Scientist: How does a nanobody grip a surface that mixes oily side chains, charged groups and a strand edge with backbone hydrogen bonds to offer? That is the problem posed by this DsrH/TusB family sulfur metabolism protein from an unclassified Psychrosphaera.

The target sequence is: MTTTNSLHILFTSDQWNNVKQLLSSGDKVVFTQDAVYRLPTIKPIDNISFFARELDCSARHIRENEHFEMINDLQWVEFCESANNILSW

The starting nanobody is: QVQLVESGGGVVQPGRSLRLSCAASGSGFSILFMGWYRQAPGKQRELVASIVVAGDRTNYADSVKGRFTISRDNSKNTMYLQMNSLKPEDTAVYYCYALVTFRDTGIPSYAYLYWGQGTQVTVSS

The two are predicted to dock like this:
């Protein structure tokens, strides 16, 4: 068994270092609200998918880069539906 | 556990208003975000409005912006969707949803997604 398929949702920028310690292969991380300020410096992690709430990025002028995918609120809800666990940071 | 119950749907003429409610019941929970989506027969579901509770940040679909207003009554764990200037294109089943955490779990907290049963809104002459 290689993964729990957990979804980590970050609401603030100061939790990213703690989130990294709990990641397992196959996990998704969604950056929302002020957490999106971490995205310009995010580095890829093997078998971890990074996403950002599109509206939060737009409101904060966070530009797309190759290390994460912007998602709308419908996609965000779909991620919540499919996850085995949802962790709020 | 948490239950979401929608109310306020109905049949109205174009140009009229409706107010939808979504009441969340249960004990020991906090809402992280909630919102409304709608689905008309044969169509893909559409996000209508959402709110992230921290900071009261709202979002609206372009098709409803300026006509619909999402709001909350924190004392009752109830969300509202005020729908003004209704159009036939607004005809759909409206579902509320909420992502919640249960109190006393700290950070990180497990969160859970709940859905309402849906309420029909029909706009026709």

Colleague: All structures and effects here are computed predictions, and real binding may differ. Numbering runs sequentially along each chain, without an antibody scheme. Initially, the binder's CDR3 loop pairs with the target strand at I86 and S88, while its other loops and framework meet nearby helices and loops. Each candidate carries binder mutations made on the parent sequence, the best design so far.

Scientist: What happens to binding with F33→I + I107→E + P108→L + A111→I?

Colleague: It is predicted to fall sharply. In the parent sequence, F33 covers target W76 and V77, I107 and P108 meet target W89, and A111 rests on target I86. The candidate has no reliable placement, so the cause stays unclear.

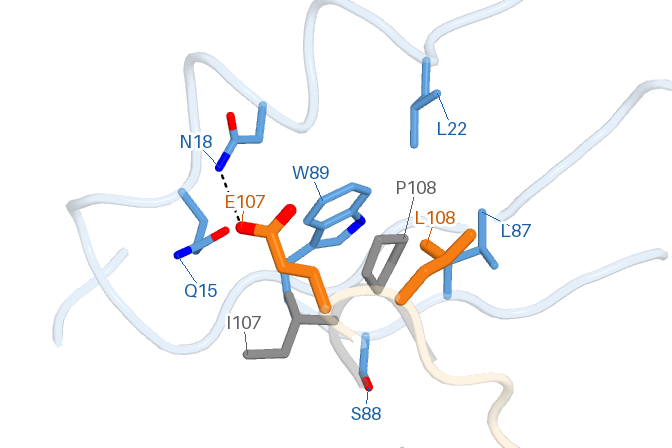
P108→L and I107→E near target L22, L87 and W89, with old side chains gray, new ones orange and target residues blue. The close-ups each come from a single predicted structure, whose polar contacts are dashed; a bond that most other predictions lack is treated as absent in the text.

Scientist: Does V52→R + T101→A + I107→P bind less or more avidly than the parent sequence?

Colleague: Less avidly, by prediction. Binder R52 gives up target W76 and forms a salt bridge with target D56, but approaches the target's positive R53. P107 adds target Q15, while binder L32 loses target F11 and A101 loses a faint contact. No single mutation can be blamed.

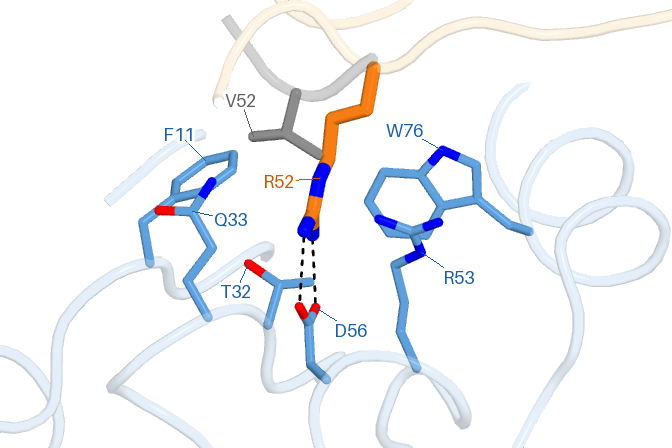
V52→R among target Q33, R53, D56 and W76.

Scientist: What's the likely effect of R57→Y + P108→M + A111→I?

Colleague: A large predicted loss. Y57 removes a like-charge pairing with target R60, and I111 reaches target I9 and S88. However, M108 loses target L22, and binder V52 and L99 lose target W76 and I86 respectively. Extra bulk along the strand may displace its neighbours.

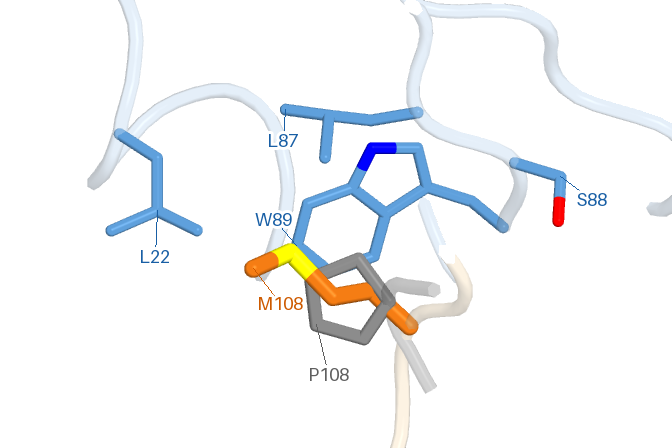
P108→M beside target L22, L87 and W89.

Scientist: Does T101→S + S109→F + Y110→Q + L113→K give the target a stronger partner?

Colleague: No, a weaker one is expected. Q110 and K113 exchange some packing for hydrogen bonds to the target backbone, and binder R45 loses its salt bridge with target E81. The new bonds may not repay the cost of taking polar groups out of water.

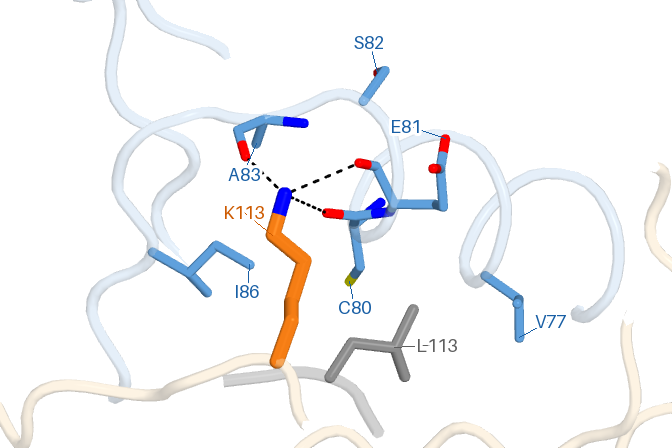
L113→K near target C80, E81 and A83.

Scientist: Would F33→V + Y97→W + L99→Y outcompete the parent sequence?

Colleague: No, it is predicted to lose badly. The original residues cover target W76, V77, C80 and I86. Shrinking one while enlarging two may spoil that fit, though the candidate's modelled complex is too uncertain to tell.

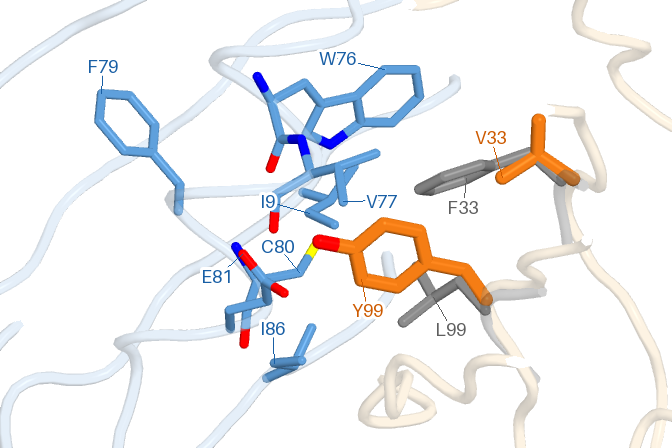
L99→Y and F33→V, laid onto the parent sequence's pose, near target W76, V77 and C80.

Scientist: Is complex formation favoured or disfavoured by S50→T + T101→H + P108→K + A111→R?

Colleague: Strongly disfavoured in the prediction, with no dependable arrangement. Binder S50 originally hydrogen-bonds to target D73, while P108 and A111 face target leucines and isoleucine. Long, charged replacements plausibly suit that oily surface poorly.

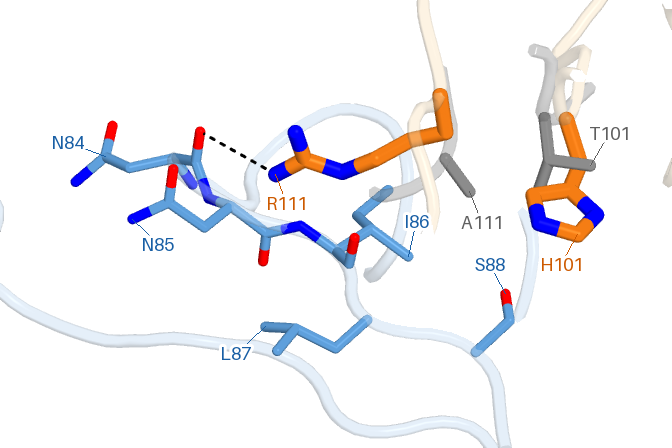
A111→R and T101→H beside target I86, L87 and S88.

Scientist: What happens to binding with Y97→W + L99→I + A111→Q + L113→F?

Colleague: Predicted binding drops steeply. Q111 gains a hydrogen bond to target S88 and F113 reaches target V77, but I99 loses target I86. Binder L32 and V52 also leave target F11 and W76, suggesting that local gains cost fit elsewhere.

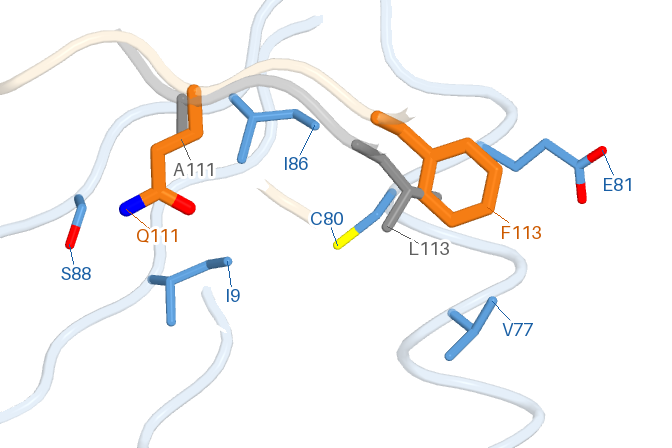
L113→F and A111→Q near target V77, C80, I86 and S88.

Scientist: Does F33→D + A54→G + L99→P + L113→F bind less or more avidly?

Colleague: Less avidly, as modelled. D33 gains a salt bridge with target R53 and a hydrogen bond to target W76. But G54 loses the bond to target Q33, and P99 loses target I86. Proline also restricts the backbone, which may be unwelcome here.

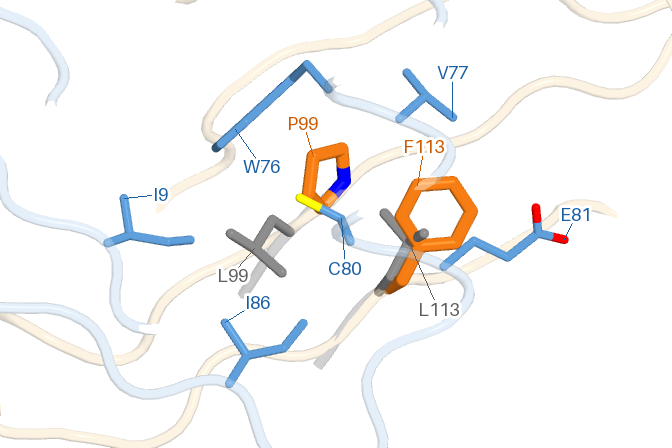
L113→F and L99→P near target V77, C80 and I86.

Scientist: What's the likely effect of V52→T + L99→I + Y110→D + A111→L?

Colleague: A large computed loss. In the parent sequence, L99, Y110 and A111 together cover target N85 through L87. Reshaping all three may disturb the strand pairing, but no trustworthy structure emerges to show it.

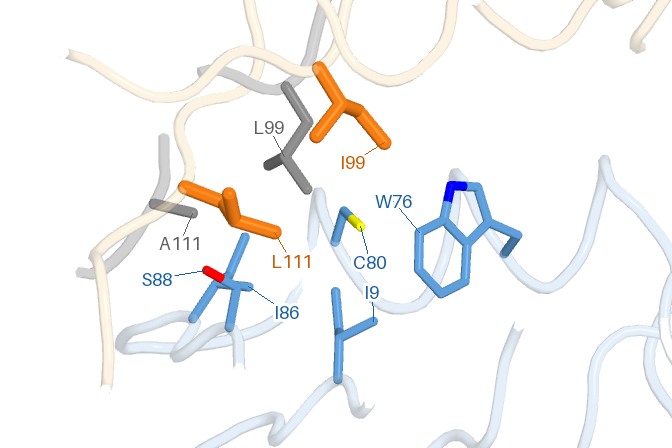
A111→L and L99→I beside target I9, C80 and I86.

Scientist: Does F33→E + G55→R + D56→N + S109→R give the target a stronger partner?

Colleague: Yes, a stronger one by prediction, and it becomes the parent sequence. E33 replaces aromatic packing with a salt bridge to target R53 and a hydrogen bond to target W76. R55 grazes target D34, N56 makes no lasting contact, and R109 keeps the backbone bond to target S88. Better charge matching may outweigh the lost contacts, including binder S50's bond to target D73, though no mutation is isolated.

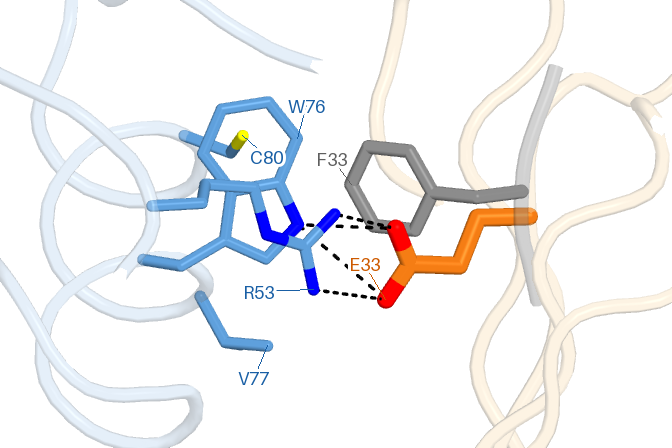
F33→E beside target R53, W76 and V77.

Scientist: Would R57→S + L99→Y + Y110→F + L113→V outcompete this parent sequence?

Colleague: No, it is expected to lose heavily. Binder R57 now pairs with target D56, a salt bridge serine cannot make, and L99 and L113 both lean on target C80. Disrupting these could matter, although the new contacts cannot be assigned reliably.

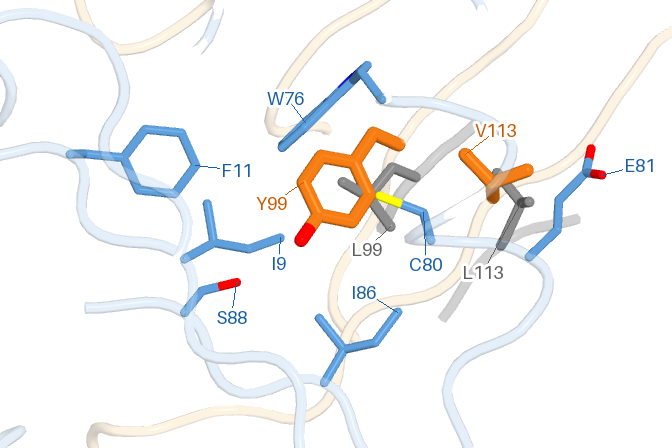
L99→Y and L113→V near target W76, C80 and E81.

Scientist: Is complex formation favoured or disfavoured by R57→M + Y97→W + L99→K + R109→I?

Colleague: Heavily disfavoured, as computed. Methionine cannot keep the salt bridge to target D56, and lysine brings charge where leucine meets target C80. These are only possible causes, since the candidate finds no convincing position.

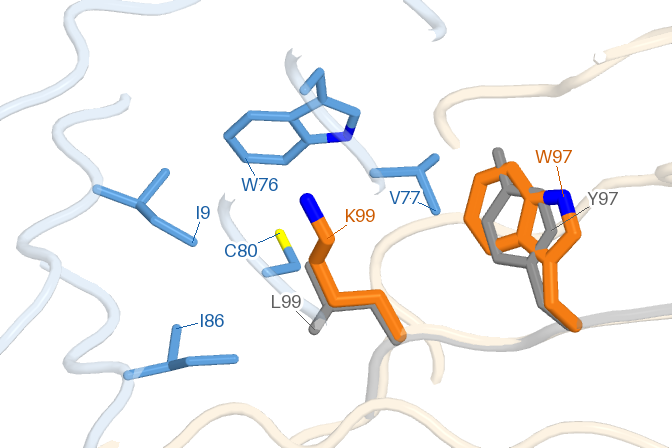
L99→K and Y97→W, laid onto the parent sequence's pose, near target V77 and C80.

Scientist: What happens to binding with E33→L + R57→W + L99→V?

Colleague: It goes far down in the prediction. L33 still touches target W76, and W57 lies against target D56, A59 and R60, but both positions lose their salt bridges. The shorter V99 hardly reaches target C80. Nonpolar contact seems a poor substitute in this combination.

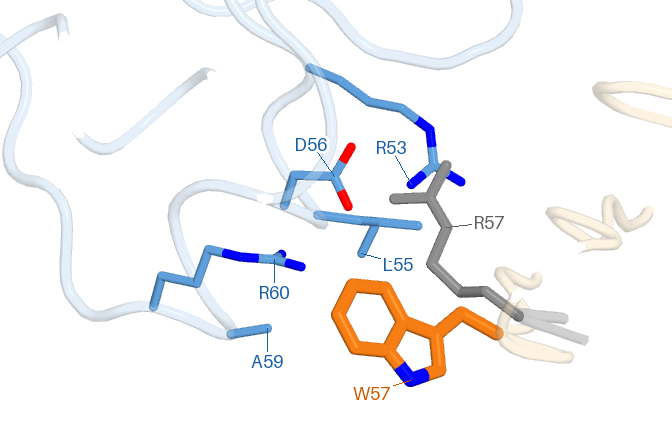
R57→W beside target D56, A59 and R60.

Scientist: Does Y97→N + L99→F + P108→V + L113→Y bind less or more avidly?

Colleague: Far less avidly, by prediction. These mutations alter the residues resting on target V77 and C80, along with the proline against target L22, L87 and W89. Both patches may suffer, but the resulting geometry is uncertain.

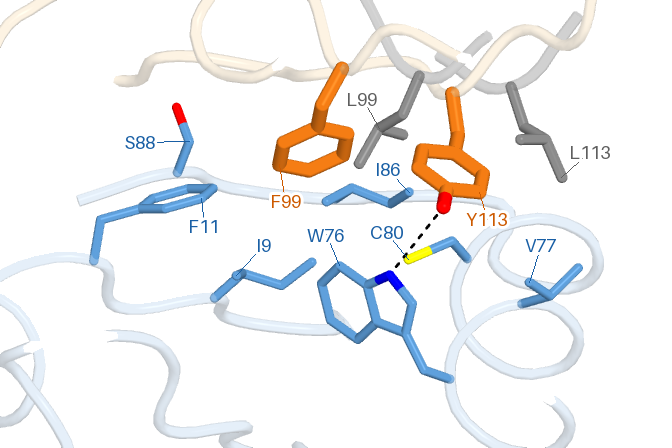
L99→F and L113→Y near target W76, V77 and C80.

Scientist: What's the likely effect of M34→A + V52→R + Y110→E?

Colleague: A predicted gain, making this the parent sequence. Where valine only brushes the target, R52 meets target L55 and forms a salt bridge with target D56, despite nearby target R53. Binder Q44 and R45 pick up target L74, E110 loosens against the strand, and A34 makes no stable contact. V52→R also appears in an earlier losing candidate, so context may matter: binder E33 could now offset the charge of target R53.

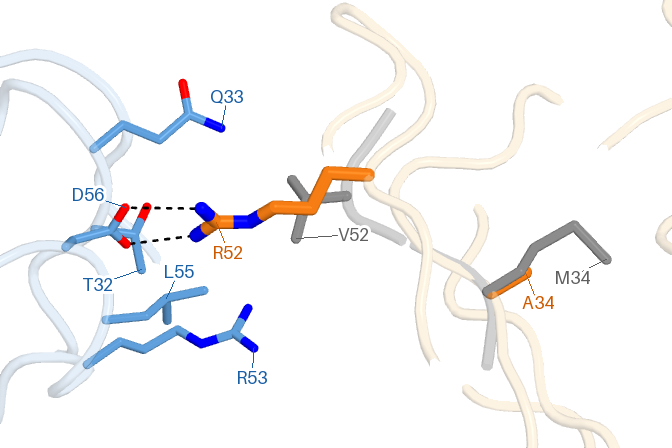
V52→R and M34→A, with target R53, L55 and D56.

Scientist: Does R52→E + T101→A + T105→P + I107→P give the target a stronger partner?

Colleague: No, a roughly equivalent one is predicted, so the parent sequence stays. E52 replaces attraction to target D56 with like-charge proximity. Meanwhile, binder R55 gains a salt bridge with target D34 and binder Y37 meets target D73, which may compensate.

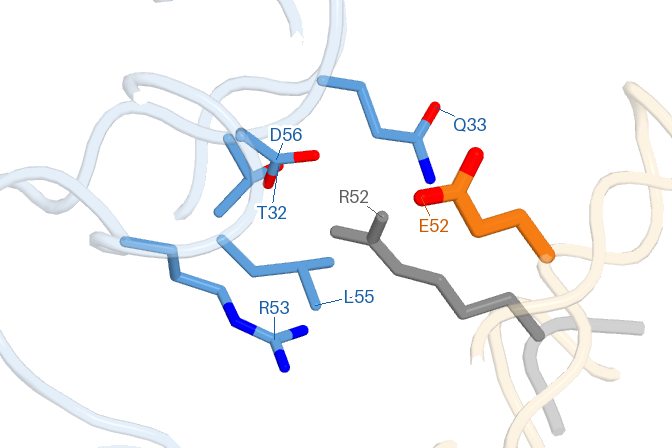
R52→E among target Q33, R53 and D56.

Scientist: Would A54→L + R57→T + I107→P + Y112→R outcompete the parent sequence?

Colleague: Yes, it is predicted to, and these mutations are kept. P107 retains target W89 and adds target Q15, while R112 skims target I86. Binder positions 54 and 57 have no persistent contact just before or after. These contacts explain little, and I107→P also occurs in candidates that fail to improve.

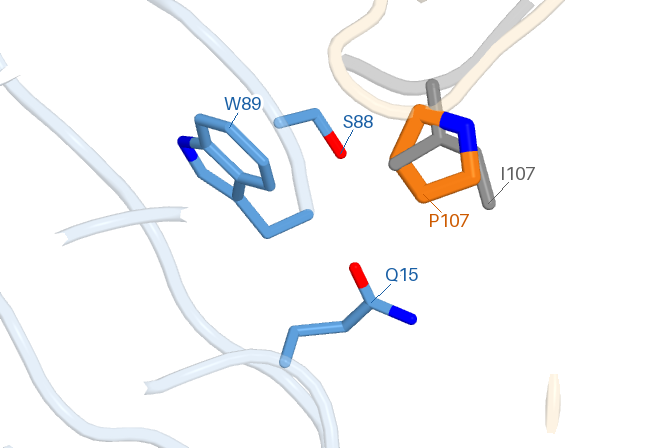
I107→P beside target Q15, S88 and W89.

Scientist: Which design comes out best overall?

Colleague: That one, with predicted binding far better than the start. It combines F33→E + G55→R + D56→N + S109→R, then M34→A + V52→R + Y110→E, then A54→L + R57→T + I107→P + Y112→R, and its complex is modelled with confidence.

Its sequence is: QVQLVESGGGVVQPGRSLRLSCAASGSGFSILEAGWYRQAPGKQRELVASIRVLRNTTNYADSVKGRFTISRDNSKNTMYLQMNSLKPEDTAVYYCYALVTFRDTGPPREARLYWGQGTQVTVSS

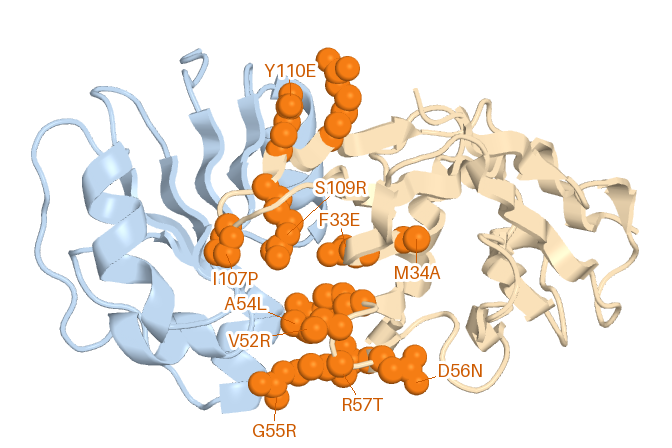
The final complex, with the target pale blue, the binder pale orange and side chains that differ from the start as orange spheres.

Scientist: So what does this target want from a binder?

Colleague: The predictions favour matched charges in CDR1 and CDR2: E33 facing target R53 and W76, R52 facing target D56, and R55 facing target D34. Position 52 seems adaptable, since glutamate is tolerated there in one combination.

Along the strand, they favour backbone pairing from binder positions 109 and 111, a small alanine at 111, and P108 against target L22, L87 and W89, with P107 alongside. At the target helix bearing W76 through E81, they favour keeping binder Y97, L99 and L113, supported by framework Y37, R45 and W115.

They argue against enlarging binder A111 or replacing Y97, L99, P108 or L113. Every candidate doing so fares worse, even when it gains contacts, though always with other mutations present. The favoured approach is to preserve that close nonpolar fit and match the charges around it.